# Tuning a nanobody interface against a Synechococcus regulator

The starting design was a nanobody (VHH) whose three binding loops, CDR1, CDR2 and CDR3, sat against a patch of helices and connecting loops on a putative transcriptional regulator from Synechococcus. All structures and outcomes described here were computed, and none was measured in an experiment.

Target sequence: MKLDDLVTFKMLRQKVGISQERLGELLGVTRQTVSEWENGKSMPTLNPVEMQRLCQILNCTLPELVEALENIKRIHRQ

Starting nanobody: QVQLVEYGGGSVQAGGYLRLSCVASGSISNINLMGWYRQAPGKERELVASIVGDIPLNYADSVKGRFTISRDNAKNTVYLQMNSLKPEDTAVYYCAAREKGPYGPRYWGQGTQVTVSS

Predicted complex (target, then binder):
Amino acid sequence: MKLDDLVTFKMLRQKVGISQERLGELLGVTRQTVSEWENGKSMPTLNPVEMQRLCQILNCTLPELVEALENIKRIHRQ
Amino acid sequence: QVQLVEYGGGSVQAGGYLRLSCVASGSISNINLMGWYRQAPGKERELVASIVGDIPLNYADSVKGRFTISRDNAKNTVYLQMNSLKPEDTAVYYCAAREKGPYGPRYWGQGTQVTVSS
């Protein structure tokens, strides 16, 4: 798998067309927290209900979300 | 295949209102994200409003406070309530849907004309 083909958390957010601020509003977190998730500085530590809601908002499954978050780590090791 | 049909377009005076509806049919079990786009002559198609499940995701800044997106899952229908219409809202309005997943295909309706006279 090439690094260019990796789907990231940021790409999931951009594909549904919402800003970091709007995503934060929907989840009850700050825009900065969303930015840190996208940059790999932190991992979402949401309870199961909140995690299901995040997947719904990003229009993806939980495995897809997990892969997208893990892909940031792979890209940033470069 | 997924089919989207828009209803409710037409002509109104500025300050008026319209309600658009979009009925989805076909293989819709994986359809979660839906929305409305519009395209005025000579302009790019722009997002107006989007909804995932029953959660409104986004509104264009130009329509915030005036337009409301909603969904009736029992009827597989998404609505756009358009209040306080302005001539700048004149466009063809398209319903759109996307399958779940990072690579899910997007579907478009045929569009419905909305014309707002001053």

Residues are numbered sequentially along each chain, not by an antibody scheme. In CDR1, N32 hydrogen-bonded to target N59, and L33 lay against target V16 and N59. In CDR2, V52 rested on target Q56 and I57, while L57 covered target V16 and I18. The backbones of binder P56 and L57 hydrogen-bonded to target R22. CDR3 ran along target N59, holding it through the backbones of E99 and G101, and brought P102 and Y103 against target V7. Binder R98 sat beside the similarly charged target K15.

Each trial applied one or two swaps to the running best, initially this design, and was compared with it.

## CDR2 and the CDR3 backbone

Trial 1 swapped N to D at position 58 and was predicted to be tolerated, with no gain, so it was not kept. The asparagine had hydrogen-bonded to the backbone of target G17 and leaned on target I18, whereas the aspartate only grazed them. Those contacts apparently contributed little.

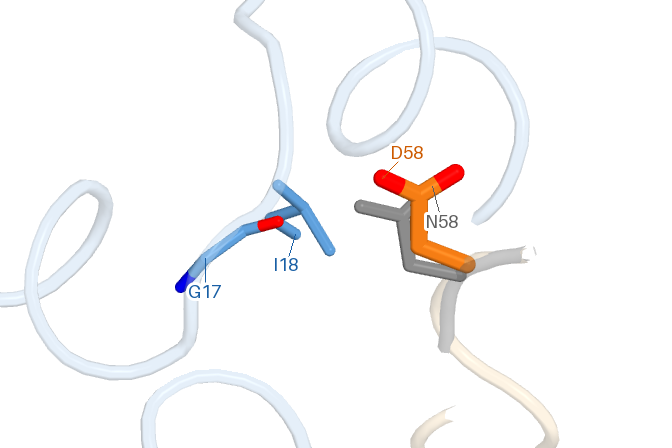
N to D at position 58 near target G17 and I18, with the old side chain gray, the new one orange and target residues blue. Throughout, dashed lines are the polar contacts of just the one model drawn; only those that persist from model to model count as bonds in the text.

Trial 2 combined L to V at position 57 with R to K at position 98, and scored below the running best. The variant could not be placed reliably on the target. Valine may have been too short to cover target V16 and I18, although the lysine's effect could not be separated.

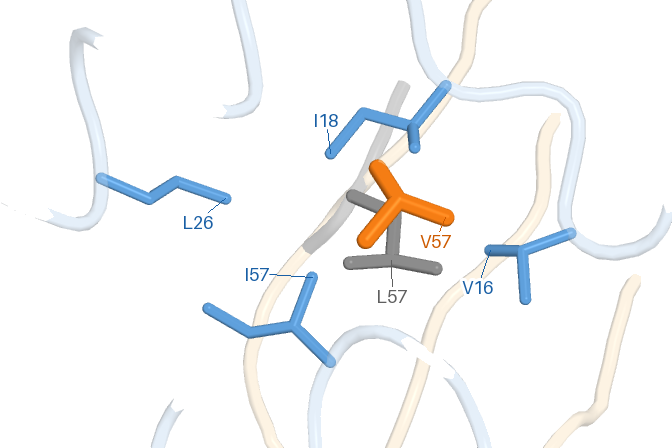
L to V at position 57, with target V16, I18, L26 and I57.

Trial 3, L to E at position 57 with E to T at position 99, was predicted to be severely damaging. No dependable binding geometry emerged. A carboxylate is a poor partner for the hydrocarbon side chains that leucine had touched, and branched threonine might have disturbed the backbone bond to target N59. Either could have been responsible.

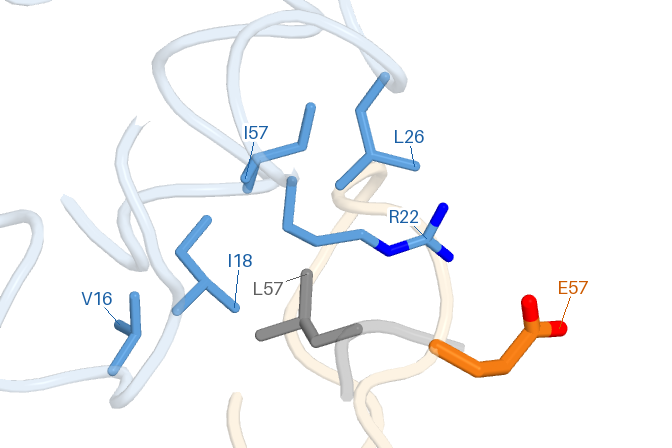
L to E at position 57, overlaid on the earlier pose, with target V16, I18, R22, L26 and I57.

Trial 4 changed G to P at position 101, and the variant was predicted to bind worse. Its placement was uncertain. Glycine had formed a backbone-to-backbone hydrogen bond with target N59, an arrangement that proline, with its rigid ring and no amide hydrogen, plausibly could not reproduce.

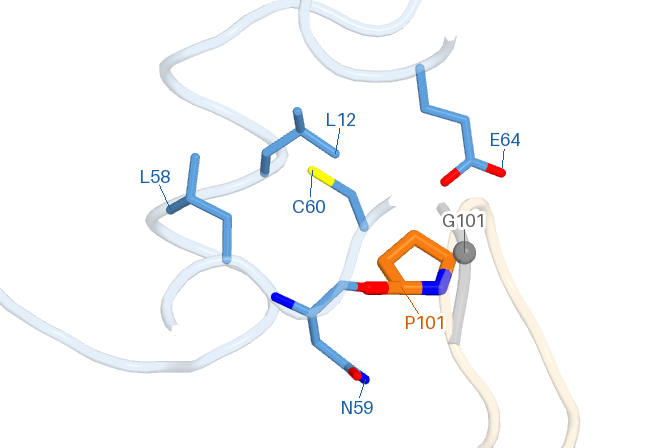
G to P at position 101, among target L12, L58, N59, C60 and E64.

In trial 5, V to F at position 52 scored far below the running best. Valine had fitted against target Q56 and I57, and the variant found no convincing position. The aromatic ring was probably too large for that space.

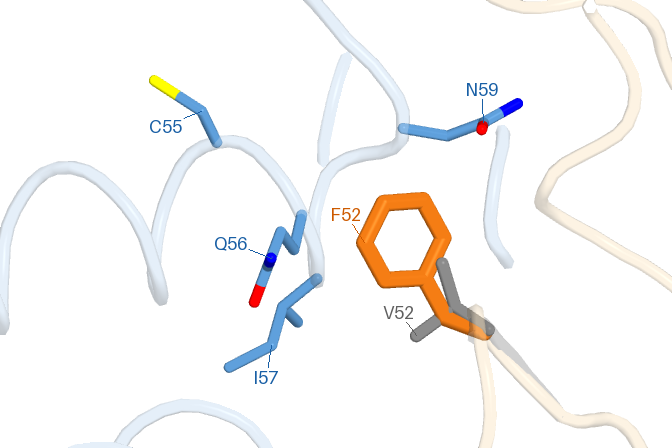
V to F at position 52, overlaid on the earlier pose, with target C55, Q56, I57 and N59.

Trial 6 paired L to F at position 57 with G to R at position 104 and was predicted to be very harmful. With no trustworthy complex, the cause remained open. The ring may have crowded target V16 and I18, while arginine added bulk and positive charge where glycine had just brushed target K15.

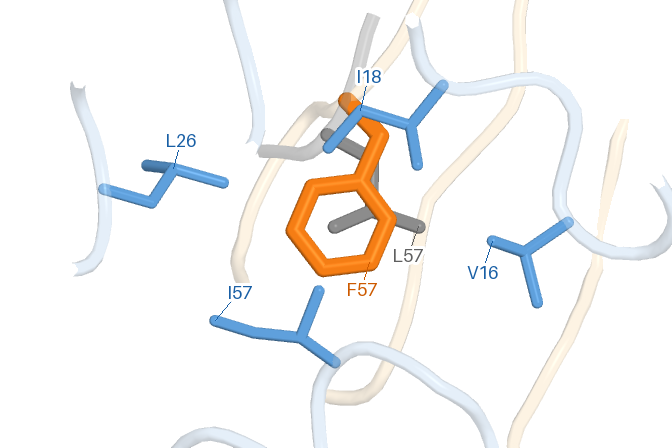
L to F at position 57, beside target V16, I18, L26 and I57.

Trial 7 swapped P to I at position 56, was predicted to be advantageous, and became the running best. The residue made the same backbone bond to target R22 as before. The changes lay nearby: binder V52 reached target N59 as binder L33 left it, and binder I55 met target R53. Removing proline's constraint may have let CDR2 settle differently.

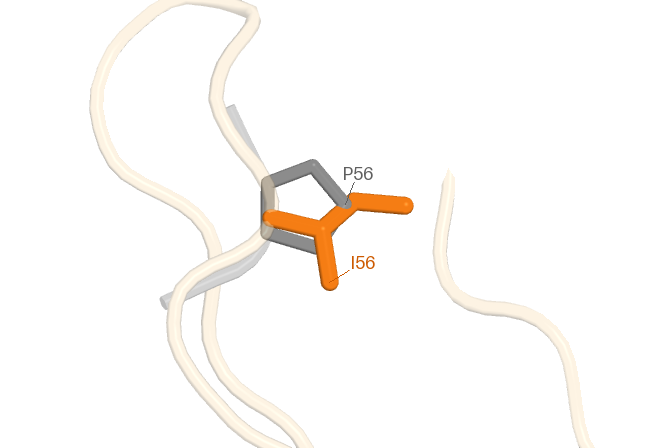
P to I at position 56, with no target residue near enough to be drawn.

## Around target K15 and N59

Trial 8 made two swaps, L to I at position 57 and R to T at position 98, which were predicted to be harmless but brought no gain and were dropped. Isoleucine preserved the contacts with target I18 and R22 and touched target I57, suggesting that a similar aliphatic side chain could serve. Threonine removed the charge beside target K15 and bonded through its backbone to target N59. Binder V52 lost contact with target I57 and N59, perhaps offsetting any benefit.

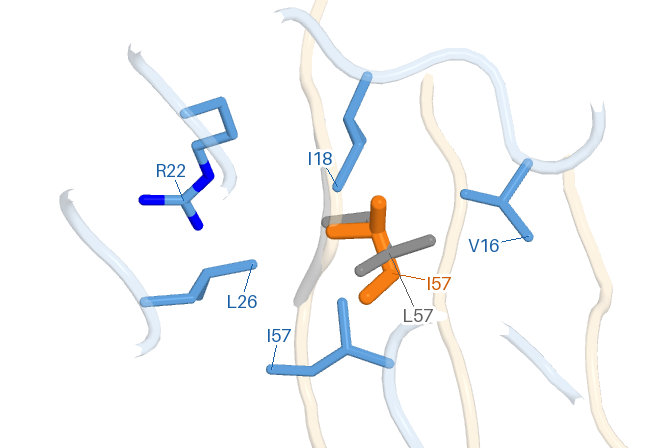
L to I at binder position 57, with target V16, I18, R22, L26 and I57.

Trial 9, G to I at position 101 with Y to R at position 103, was predicted to bind far worse. No reliable arrangement was found. Isoleucine may have obstructed the close backbone approach to target N59, while arginine replaced an aromatic partner for hydrophobic target V7 with a charged one.

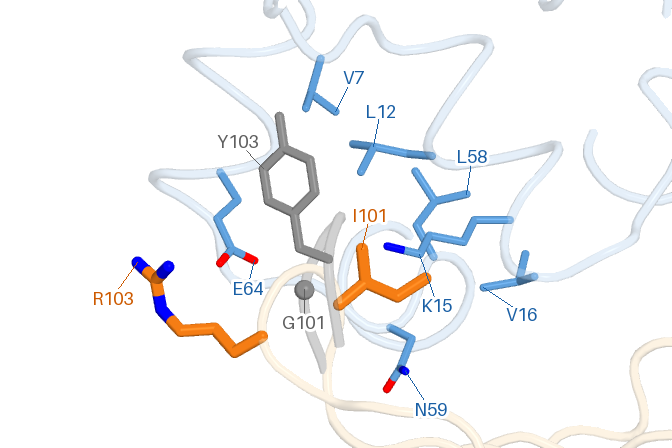
G to I at position 101 and Y to R at position 103, with target residues including V7, K15, N59 and E64.

Trial 10 changed R to G at position 98 and scored level with the running best, which stayed in place. The contact with target K15 disappeared. Binder L47 and N58 gained contact with target G17, but binder V52 and I55 lost contacts along the target helix bearing R53, Q56 and I57. The arginine seemed dispensable, yet simply deleting its side chain brought no net benefit.

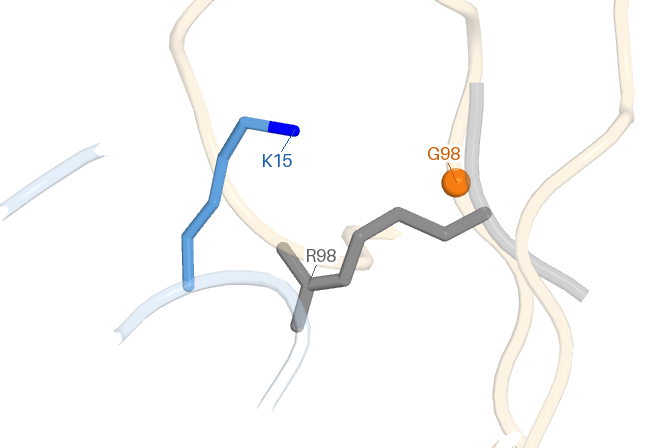
R to G at position 98, next to target K15.

Trial 11 joined L to V at position 33 with E to T at position 99 and was predicted to be highly damaging. The binding mode was unresolved. Shortening residue 33 may have weakened its contact with target V16. However, the same threonine had appeared in trial 3, so it too was suspect, though never tried alone.

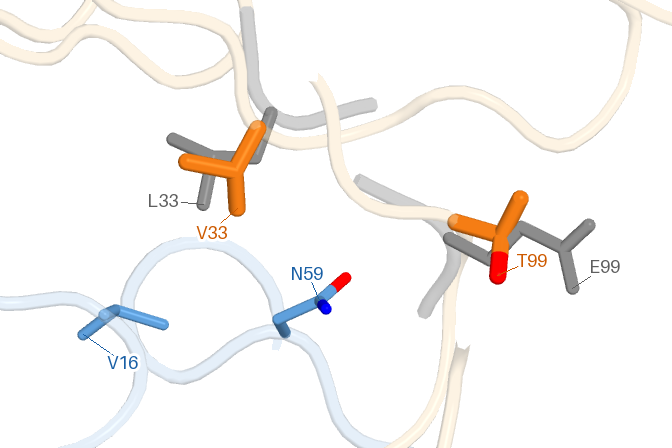
L to V at position 33 and E to T at position 99, with target V16 and N59.

Trial 12 combined N to D at position 58 with R to F at position 98, scored above the running best, and replaced it. Aspartate gave up the bond to target G17 and lay against target R22, a suitably positive neighbor. Phenylalanine only skimmed target N59 but removed the like charge near target K15, and binder L57 gained contact with target I57. Because the aspartate alone had been neutral in an earlier background, the gain may have depended on the combination.

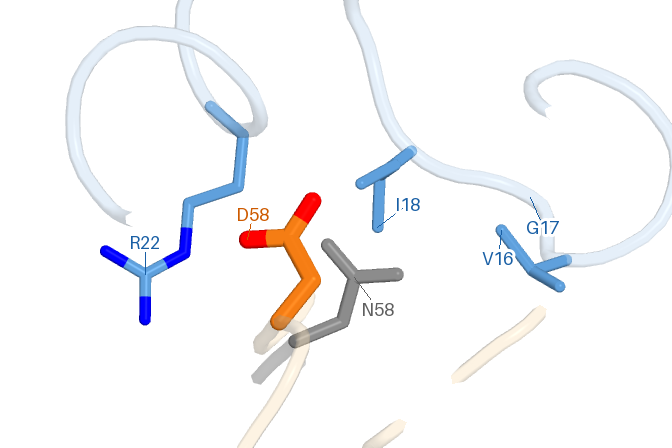
N to D at position 58, with target V16, G17, I18 and R22.

Trial 13, F to L at position 98 with K to Q at position 100, was predicted to be helpful, and both swaps were carried forward. Leucine rested against target K15 and made a backbone bond to target N59, while binder R106 gained a bond to the target K15 backbone. Lysine has a long hydrocarbon stem, which an uncharged leucine can approach without repulsion. Glutamine kept its predecessor's contacts with target N59 and C60. The share due to each swap was unknown.

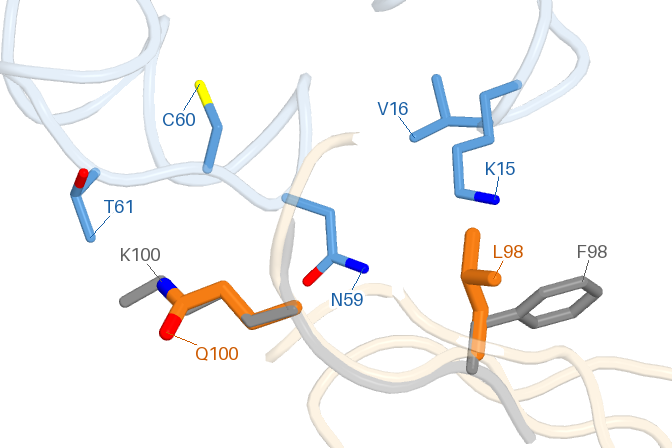
F to L at position 98 and K to Q at position 100, with target K15, V16, N59, C60 and T61.

## The hydrophobic patches and their borders

Trial 14 swapped I to V at position 56 and Y to N at position 103; the pair was predicted to be tolerated, leaving the running best unchanged. Valine retained the backbone bond to target R22. Asparagine lost tyrosine's bond to the target D5 backbone and most of its contact with target V7. A new backbone bond from binder P102 to target K15 may have compensated.

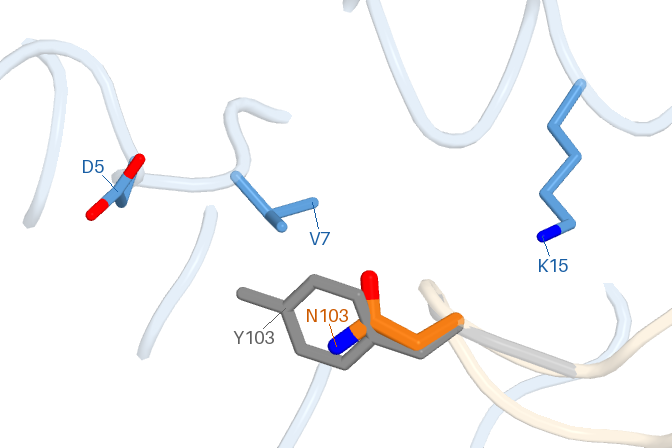
Y to N at position 103, near target D5, V7 and K15.

Trial 15 made the swap L to F at position 57 alone, and was predicted to bind much worse. Phenylalanine kept the contacts with target I18, I57 and R22 and added target V16, so its own contacts did not explain the result. Elsewhere, binder L33 parted from target N59 and binder D58 from target R22. Accommodating the ring may have shifted the wider interface.

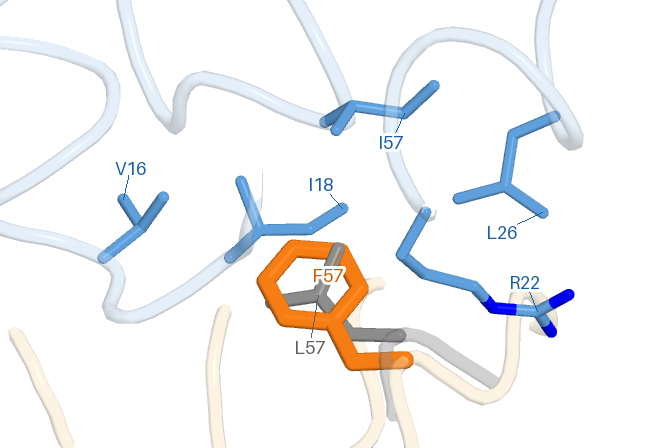
L to F at position 57, among target V16, I18, R22, L26 and I57.

In trial 16, L to R at position 57 was predicted to be strongly harmful. No credible complex resulted. Leucine had nestled against target I18 and I57, and this nonpolar surface probably could not accommodate a long, charged side chain.

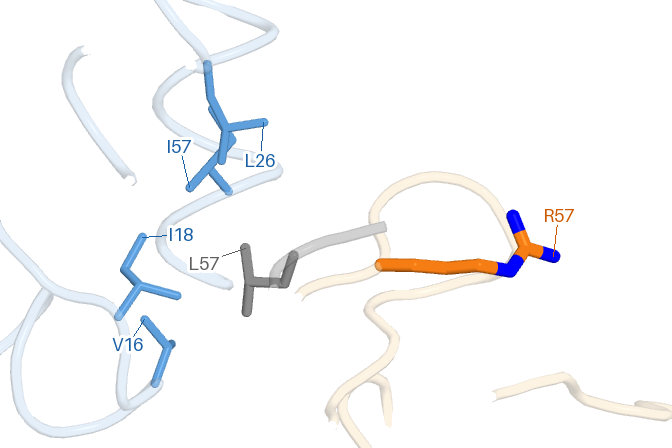
L to R at position 57, with target V16, I18, L26 and I57.

Trial 17 paired I to R at position 55 with G to L at position 101 and scored far below the running best. The nanobody's position was poorly defined. Isoleucine had touched target R53 and I57, where arginine risked charge repulsion, and leucine may have hindered the backbone pairing with target N59.

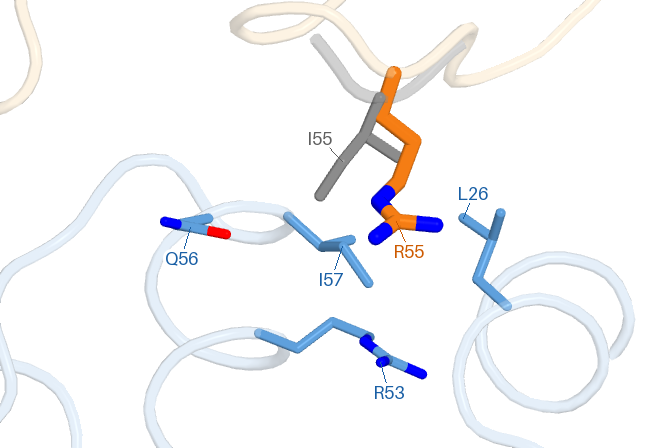
I to R at position 55, with target L26, R53, Q56 and I57.

Trial 18, N to D at position 32 with I to D at position 55, was predicted to be very damaging. Residue 32 made only glancing contact with target N59 before and after. Binder D55 formed a salt bridge with target R53, but both it and binder L57 lost contact with target I57. The ion pair may not have repaid the lost hydrophobic contact, although an effect of the charge at position 32 could not be excluded.

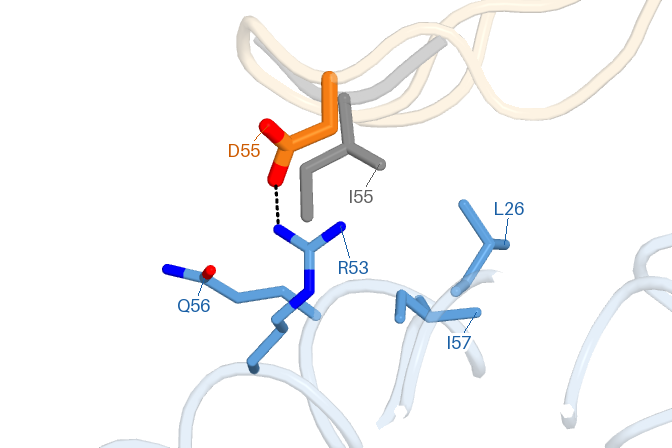
I to D at position 55, beside target L26, R53, Q56 and I57.

Trial 19 combined L to I at position 98 with G to S at position 101, and the variant was predicted to bind far worse. Isoleucine scarcely reached target K15 and N59, and serine's backbone bonded to target K15 instead of N59. Both positions thus lost their backbone bonds to target N59, a likely cost that new contacts from binder P102 did not appear to cover.

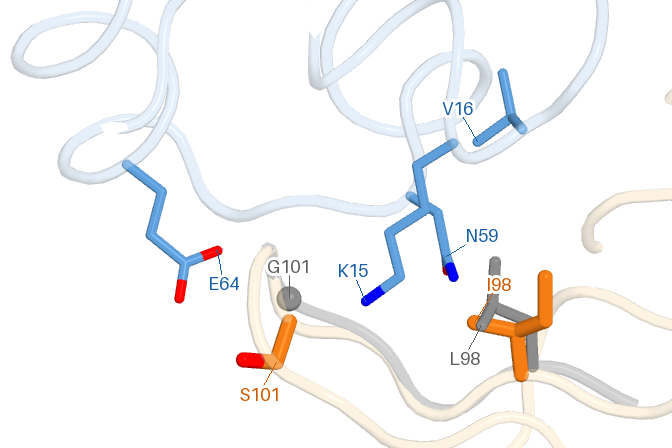
L to I at position 98 and G to S at position 101, with target K15, V16, N59 and E64.

## The interface as a whole

The best design overall came from trial 13 and scored far above the start, with a moderately confident predicted interface. Its net changes were P to I at position 56, N to D at position 58, R to L at position 98 and K to Q at position 100.

Final nanobody: QVQLVEYGGGSVQAGGYLRLSCVASGSISNINLMGWYRQAPGKERELVASIVGDIILDYADSVKGRFTISRDNAKNTVYLQMNSLKPEDTAVYYCAALEQGPYGPRYWGQGTQVTVSS

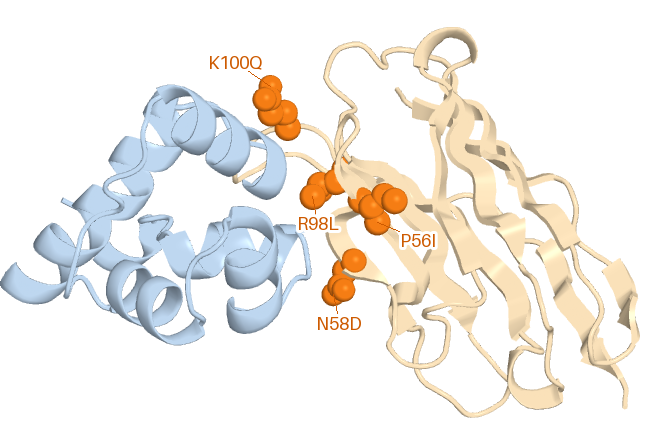
The final complex, with the target pale blue, the binder pale orange and side chains that differ from the start as orange spheres.

The predictions favor a binder that brings moderately sized aliphatic side chains to the target surface around V16, I18 and I57. The clearest evidence is at binder position 57, which suits leucine or isoleucine, and position 52, where valine is preferred to phenylalanine. Paired swaps also suggest keeping binder L33 and I55. Binder position 56 holds target R22 through its backbone and accepts isoleucine or valine, with aspartate or asparagine nearby at 58.

In CDR3, the predictions favor a backbone lying close along target N59, with glycine at 101, probably glutamate at 99, and leucine at 98 together with glutamine at 100. Position 103 appears less demanding. The changes to avoid are aromatic bulk at binder positions 52 and 57, charge at 57 and probably 55, and replacement of G101. An extra contact or salt bridge is unlikely to help if it costs the hydrophobic fit or the backbone pairing.